The target was Fe2+ transport system protein A, a small bacterial protein involved in ferrous iron uptake.

Target sequence: MAHAERQCDDCPALIDEECKVNGMVTLSSYRPGETGTIAQVCGNPEFRLRMMEMGFIRGTQVKVVKFAPLSDPIEFLIKGYHVTLRRDQANNIIMNQPEKAA

Starting binder, a nanobody (VHH): EVQLVESGGGLVQPGGSLRLSCAASGGTSRYNIWGWFRQAPGKEREFVAAIVSERGRTAYADSVKGRFTISADNSKNTAYLQMNSLKPEDTAVYYCAKESSRNGFDWGQGTLVTVSS

Backbone model:
């Protein structure tokens, strides 16, 4: 389905100044079996367009299914289907913080 | 908050054409992605088409490639979906979406497209 091997031509330039991924919980930090909700997607408009096409939009729930050998790429379950992303792509997907236990 | 109003839906025969419009008003967005989604009865809402308005870069669902064309007119703050060679399977409520945050969208109320002989 989605092709996981894409050159990240704009990896250093994908991060706009309003979308600082440092210190945020990203989808790349999740482990198999973990589920969360997308808060936003960093990157240039072309990257965000591709993520929109695959269903990675704010408010959507995503589950990590498994890591490929060497822990990259990562397979996700989103909207009932499986999608693979590289870790550097998943690192641009910001997740809502987990609900507190209380 | 951006308000979106879809128009152009209706009843059309298989093989026919329709042009949907989506006008945005009431707010400002610095994000330039427009999208169209659709939802058939009993189904999940699915992606149809999207455009990065300032660059013209587009994406389409496989089921509509070659038949549907998305476009945008920044001067009118409006997006369009030209739907040609319509099939009964295209019957759905079509929703316009305008990016208001990074992959966060404001949505229209939808316009019904029915393709039936």
């Amino acid at each position: 389905m989605a092709h996981a091997e894409r050159q990240c031509d704009d990896c250093p330039a994908l991060i706009d100044e309003e979308c600082k991924v440092n210190g945020m919980v990203t989808l790349s930090s999740y482990r198999p079996g973990e589920t969360g909700t997308i808060a936003q997607v960093c990157g240039n408009p072309e990257f965000r367009l591709r993520m929109m096409e695959m269903g990675f939009i704010r408010g959507t729930q995503v589950k990590v299914v498994k890591f490929a050998p060497l822990s990259d790429p990562i397979e996700f379950l989103i909207k009932g289907y499986h999608v693979t992303l590289r870790r550097d792509q998943a690192n641009n997907i910001i997740m809502n913080q987990p609900e507190k236990a209380a | 908050e951006v308000q979106l109003v879809e128009s152009g839906g209706g009843l059309v025969q298989p093989g026919g054409s329709l042009r949907l419009s989506c006008a945005a008003s009431g707010g400002t967005s610095r994000y330039n992605i427009w999208g169209w989604f659709r939802q058939a009865p009993g189904k999940e809402r699915e992606f149809v088409a999207a455009i990065v308005s300032e660059r013209g870069r587009t994406a389409y669902a496989d089921s509509v490639k070659g038949r549907f064309t998305i476009s945008a007119d920044n001067s009118k703050n409006t997006a369009y979906l030209q739907m040609n060679s319509l099939k009964p399977e295209d019957t759905a409520v079509y929703y316009c979406a305008k990016e208001s945050s990074r992959n966060g969208f404001d949505w229209g109320q939808g316009t019904l497209v029915t393709v039936s002989s």

The site on the target centered on a helix bearing nonpolar Pro45, Leu49, Met51 and Met52 among charged Glu46, Arg48 and Glu53. Beside it lay a strand (Gln40, Val41) and loops that included Asp16, Glu18, Cys19, Ile57 and Arg58. Numbering is sequential along each chain and follows no antibody scheme. No binder was made or assayed, and all structures and binding outcomes were computed.

In the starting model, binder Ile33, Phe37, Phe47, Ala50 and Phe105 surrounded target Met52, while the binder's CDR3 loop reached the strand and neighboring loops. Each mutant was built on and compared with the reference, the best design up to that point, initially the starting binder.

With Y31W+S101T+G104F, the complex was predicted to be less stable. Trp31 lay against target Pro45 and Arg48, where tyrosine had grazed Glu18 and Arg48, and Phe104 met target Gln40. However, the binder shifted, position 101 lost its hydrogen bond to target Arg58, and binder Arg102 lost its salt bridges. No single mutation could be blamed.

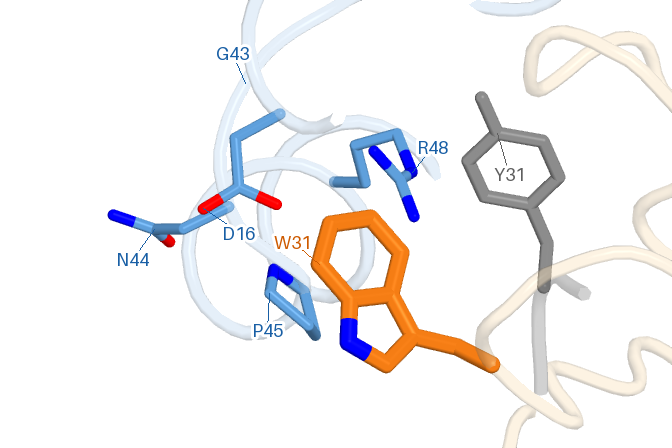
Y31W near target Pro45 and Arg48, with the old binder laid onto the new pose (old side chain gray, new orange, target residues blue). Only one of the repeated predictions is pictured each time, with dashes for its possible hydrogen bonds; the discussion ignores those that don't recur across predictions.

The mutation R102I brought a decline in predicted binding. In CDR3, arginine had formed salt bridges with target Asp16 and Glu18, rested against Cys19 and Arg48, and shared a backbone hydrogen bond with Val41. The mutant could not be placed reliably, perhaps because short, branched isoleucine could not span this surface.

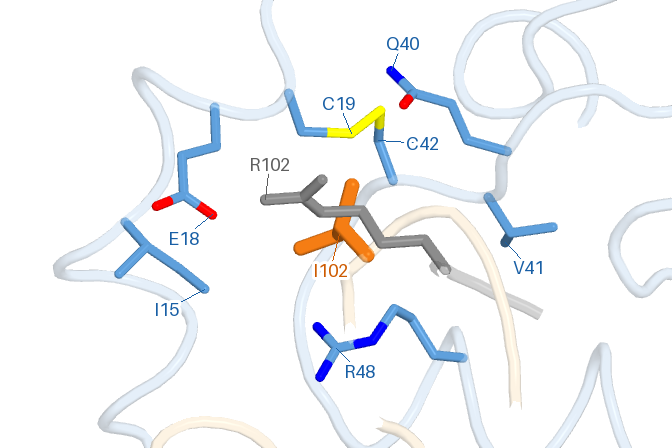
R102I near target Glu18, Cys19, Val41 and Arg48.

When N103Y was introduced, modeled binding weakened. The CDR3 asparagine had sat against target Val41 and Arg48, hydrogen bonding to the backbone of Arg48, Phe56 and Arg58. No dependable pose emerged for tyrosine, whose rigid ring may have been too large.

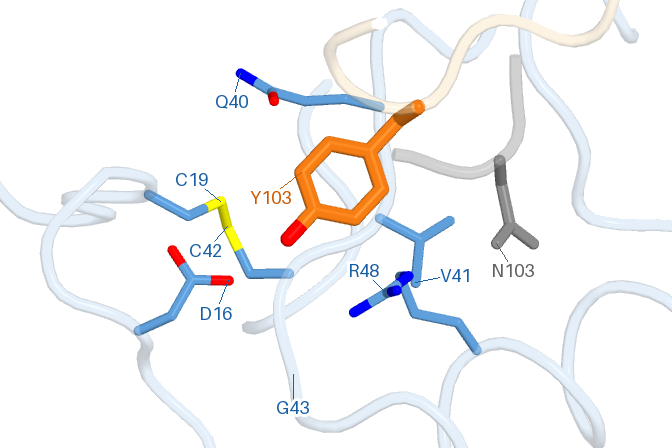
N103Y, laid onto the earlier pose, near target Val41 and Arg48.

With N103L, predicted binding improved. Leucine gave up the asparagine's hydrogen bonds and only brushed target Val41, and binder Ser101 lost its bond to target Arg58. These contacts did not explain the gain, although a flexible nonpolar side chain may have suited the surroundings. This mutant became the reference.

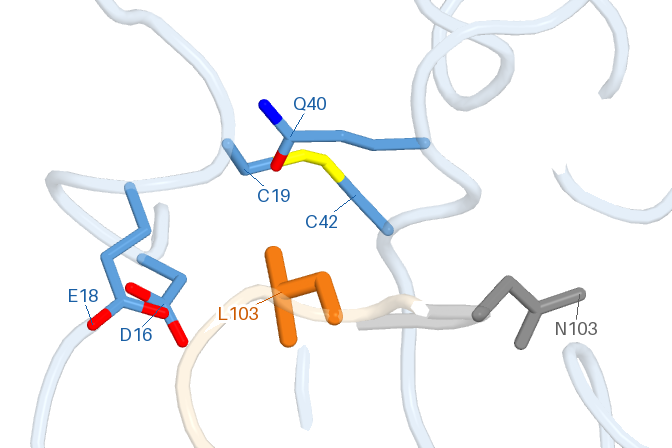
N103L near target Cys19, Gln40 and Cys42, with the old binder laid onto the new pose.

Once the binder acquired S101W, the computed complex was more stable. The CDR3 serine no longer had a steady partner, and tryptophan made only glancing contact with target Gln40, so the cause was unclear. The mutation was carried forward.

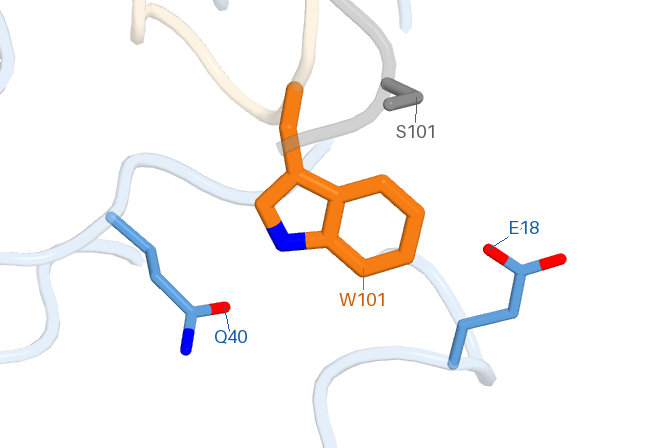
S101W near target Glu18 and Gln40, with the old binder laid onto the new pose.

The mutation R102F produced little predicted change and was not kept. Phenylalanine lost the salt bridge to target Glu18 and the hydrogen bond to Gln40, but lay against Glu18, Cys19 and Arg48 and retained the backbone bond to Val41. Aromatic packing apparently could replace the positive charge.

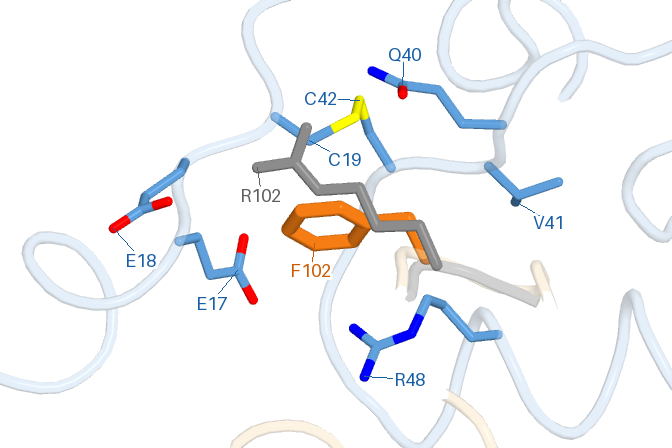
R102F near target Glu18, Cys19, Val41 and Arg48.

When Y31F+A50L+R57D was introduced, predicted binding weakened greatly. In the reference, binder Tyr31 had touched target Arg48, Ala50 had abutted target Met52, and Arg57 had paired with target Glu46. The mutant had no reliable pose. Aspartate may have repelled Glu46 and leucine may have crowded Met52, but their effects were not separated.

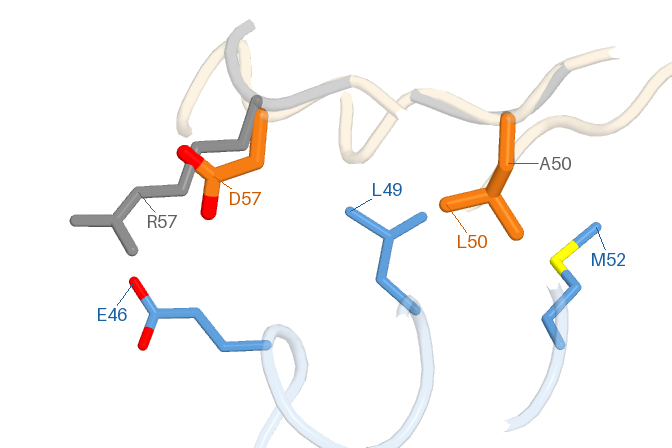
R57D and A50L, laid onto the earlier pose, near target Glu46, Leu49 and Met52.

With A59V, modeled binding held steady. At this CDR2 position, valine touched the same target residues as alanine, Leu49 and Glu53, suggesting that the extra bulk fitted but added little. Alanine was retained.

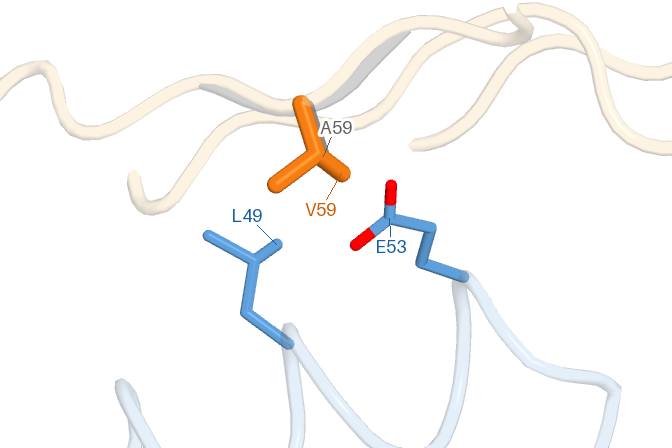
A59V near target Leu49 and Glu53, with the old binder laid onto the new pose.

A binder carrying N32P was predicted to form a more stable complex. The CDR1 asparagine had made no lasting contact, whereas proline rested on target Pro45. The ring added nonpolar contact and may also have stiffened the loop. Pro32 joined the reference.

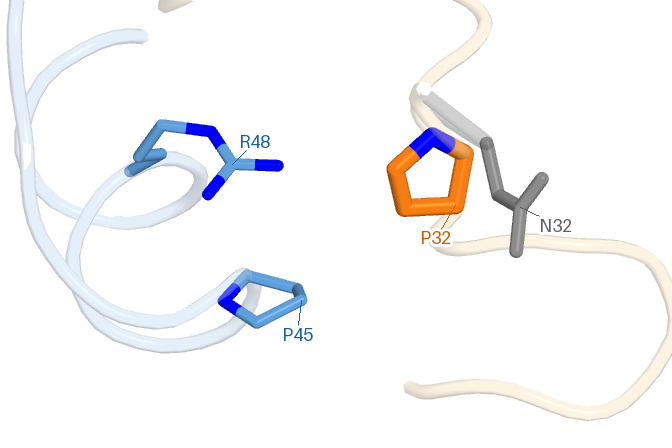
N32P near target Pro45 and Arg48.

The mutation A50I caused a large decline in predicted binding. Alanine in CDR2 had sat directly against target Met52, and the mutant could not be positioned with confidence. Together with the earlier mutant containing Leu50, this suggested room for only a small side chain.

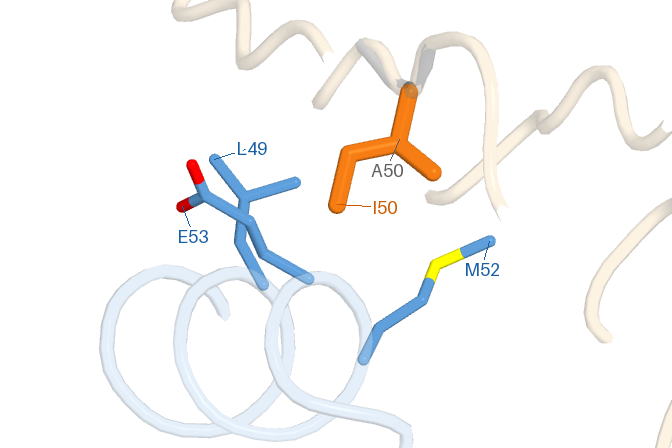
A50I, laid onto the earlier pose, near target Leu49, Met52 and Glu53.

When G104D was introduced, computed binding stayed about the same. Glycine in CDR3 had scarcely reached target Arg58, whereas aspartate lay against it and formed a salt bridge. The cost of stripping water from both charges may have offset their attraction. The reference was unchanged.

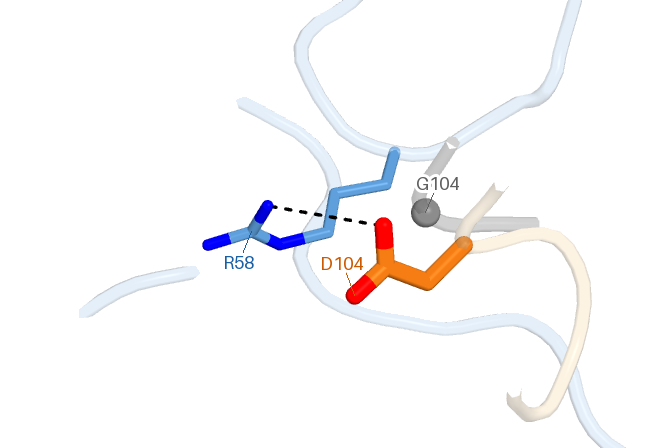
G104D near target Arg58.

With S100K+R102Y+G104D, predicted binding improved. Tyr102 traded arginine's salt bridge, now with target Asp16, for packing across Asp16, Glu18, Cys19 and Arg48, and kept the backbone bond to Val41. Asp104 again paired with target Arg58, and binder Trp101 gained contact with target Glu18. Neither serine nor lysine at position 100 engaged the target steadily. G104D alone had been neutral, and the gain could not be assigned to one mutation. All three were carried forward.

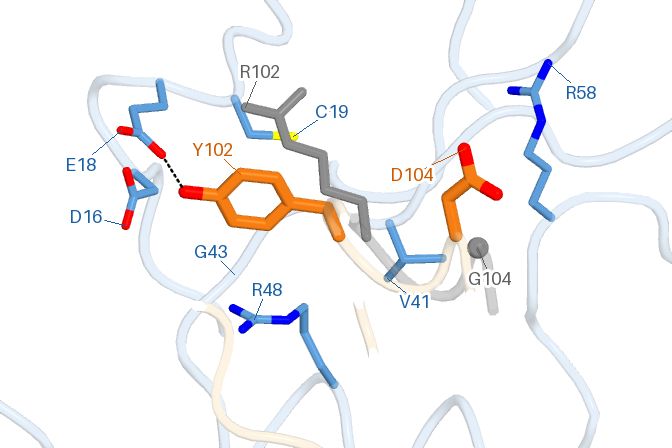
R102Y and G104D near target Asp16, Glu18, Cys19, Arg48 and Arg58.

Once the binder acquired F105P, the modeled complex was far less stable. The CDR3 phenylalanine had covered target Met52 and Ile57, and no trustworthy pose remained without it. Proline probably removed that cover and may have distorted the loop.

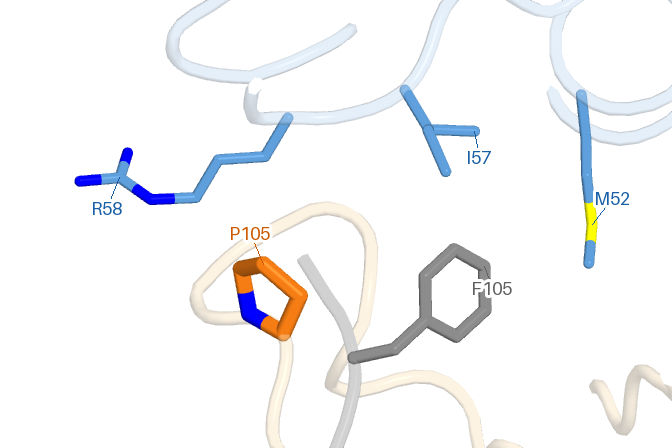
F105P, laid onto the earlier pose, near target Met52 and Ile57.

The combination A59E+E99Y+D104W led to a steep decline in predicted binding. It removed the acidic groups through which binder Glu99 and Asp104 had paired with target Arg48 and Arg58, respectively. It also put a negative charge where Ala59 had touched target Leu49 and Glu53. Any of these could have contributed, and the mutant's placement was uncertain.

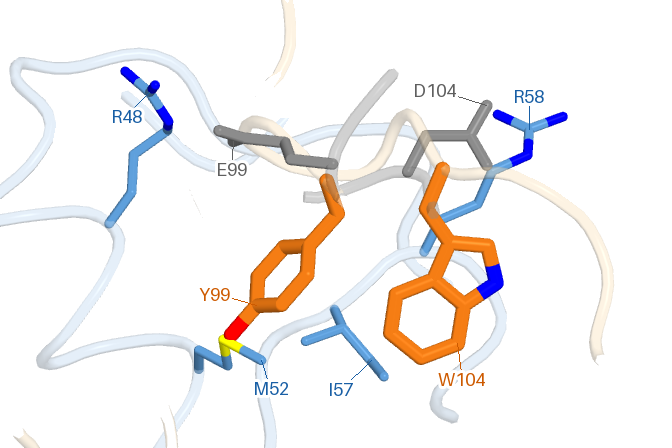
D104W and E99Y, laid onto the earlier pose, near target Arg48 and Arg58.

When F105I was introduced, computed binding weakened. Isoleucine kept the contact with target Ile57 but not with Met52, which also parted from binder Ala50. Nonpolar character alone seemed insufficient without the reach of the ring.

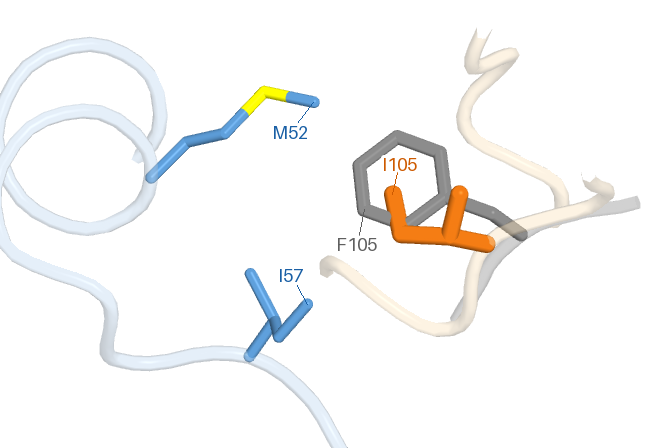
F105I near target Met52 and Ile57.

With G35M, predicted binding weakened sharply. Methionine in CDR1 pressed on target Met52, which glycine had hardly touched. However, binder Ile33 and Phe37 both lost Met52, and Phe37 also lost target Ile57. The added side chain probably displaced its neighbors from the target.

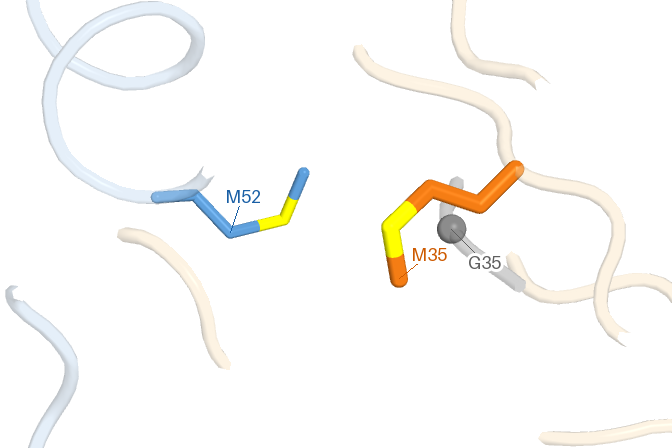
G35M near target Met52.

A binder carrying V52A was predicted to form a complex about as stable as before. The CDR2 valine had rested on target Pro45 and Leu49, which alanine only skimmed, so this packing appeared to contribute little. Valine was retained.

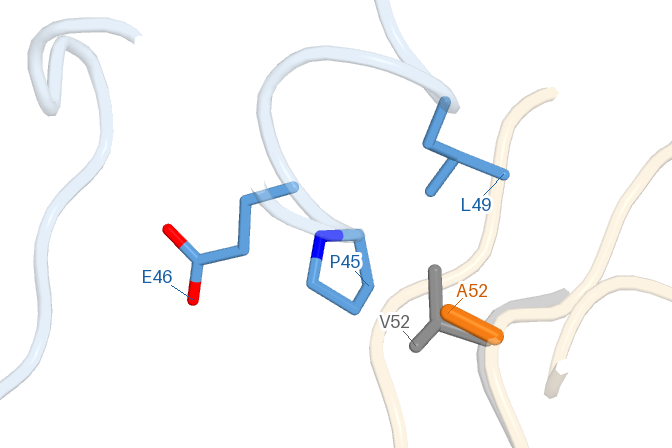
V52A near target Pro45, Glu46 and Leu49.

The mutation L103G brought a decline in modeled binding. By this stage, the reference leucine was nestled among target Val41, Arg48, Met51, Met52 and Ile57. Glycine preserved only the backbone hydrogen bond to target Arg58, presumably leaving a largely nonpolar pocket empty.

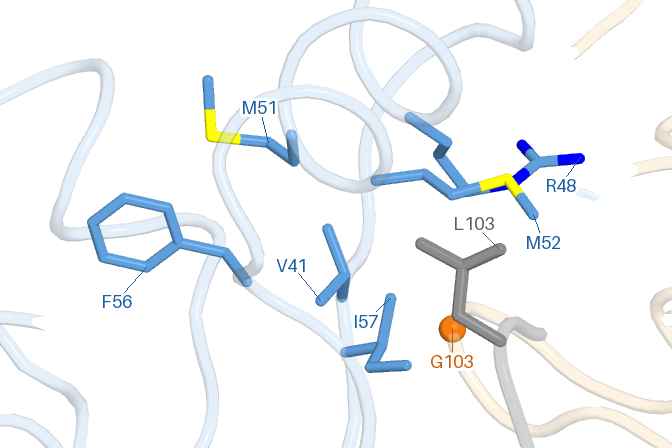
L103G near target Val41, Arg48, Met51, Met52 and Ile57.

The best design overall carried N32P+S100K+S101W+R102Y+N103L+G104D. It was predicted to bind far better than the starting binder, through a confidently modeled interface.

Final sequence: EVQLVESGGGLVQPGGSLRLSCAASGGTSRYPIWGWFRQAPGKEREFVAAIVSERGRTAYADSVKGRFTISADNSKNTAYLQMNSLKPEDTAVYYCAKEKWYLDFDWGQGTLVTVSS

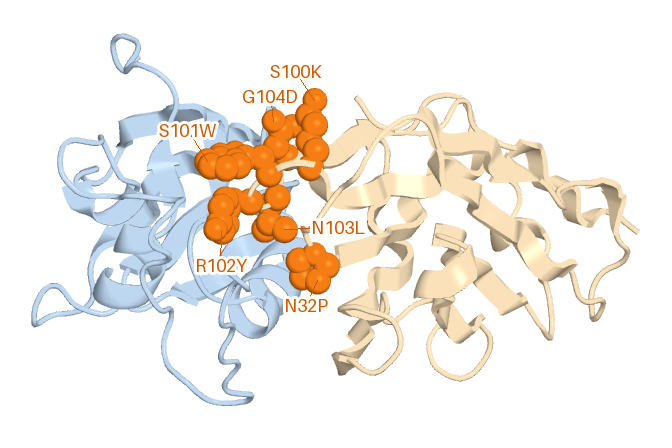
The whole final complex, with the target pale blue, the binder pale orange and side chains that differ from the start as orange spheres.

The predictions favored a binder that enclosed target Met52 and Ile57 in closely fitted nonpolar side chains. Leucine at binder position 103 and phenylalanine at 105 served this role, alongside Ile33 and the framework aromatics Phe37, Phe47 and Trp107, with small residues at 35 and 50. Around this core, the models favored proline at 32 against target Pro45 and tryptophan at 101 beside target Glu18 and Gln40. Position 102 accepted arginine or an aromatic ring, each preserving the backbone bond to target Val41.

The favored design also matched charges, setting binder Glu99 and Asp104 against target Arg48 and Arg58, although the Asp104 bridge gave no predicted gain alone. Binder positions 52 and 59 tolerated exchanges between alanine and valine. The predictions argued against bulk at 35 or 50, isoleucine at 102, tyrosine or glycine at 103, and loss of the ring at 105. Less directly, from combined mutations only, they also disfavored acidic residues facing target Glu46 or Glu53.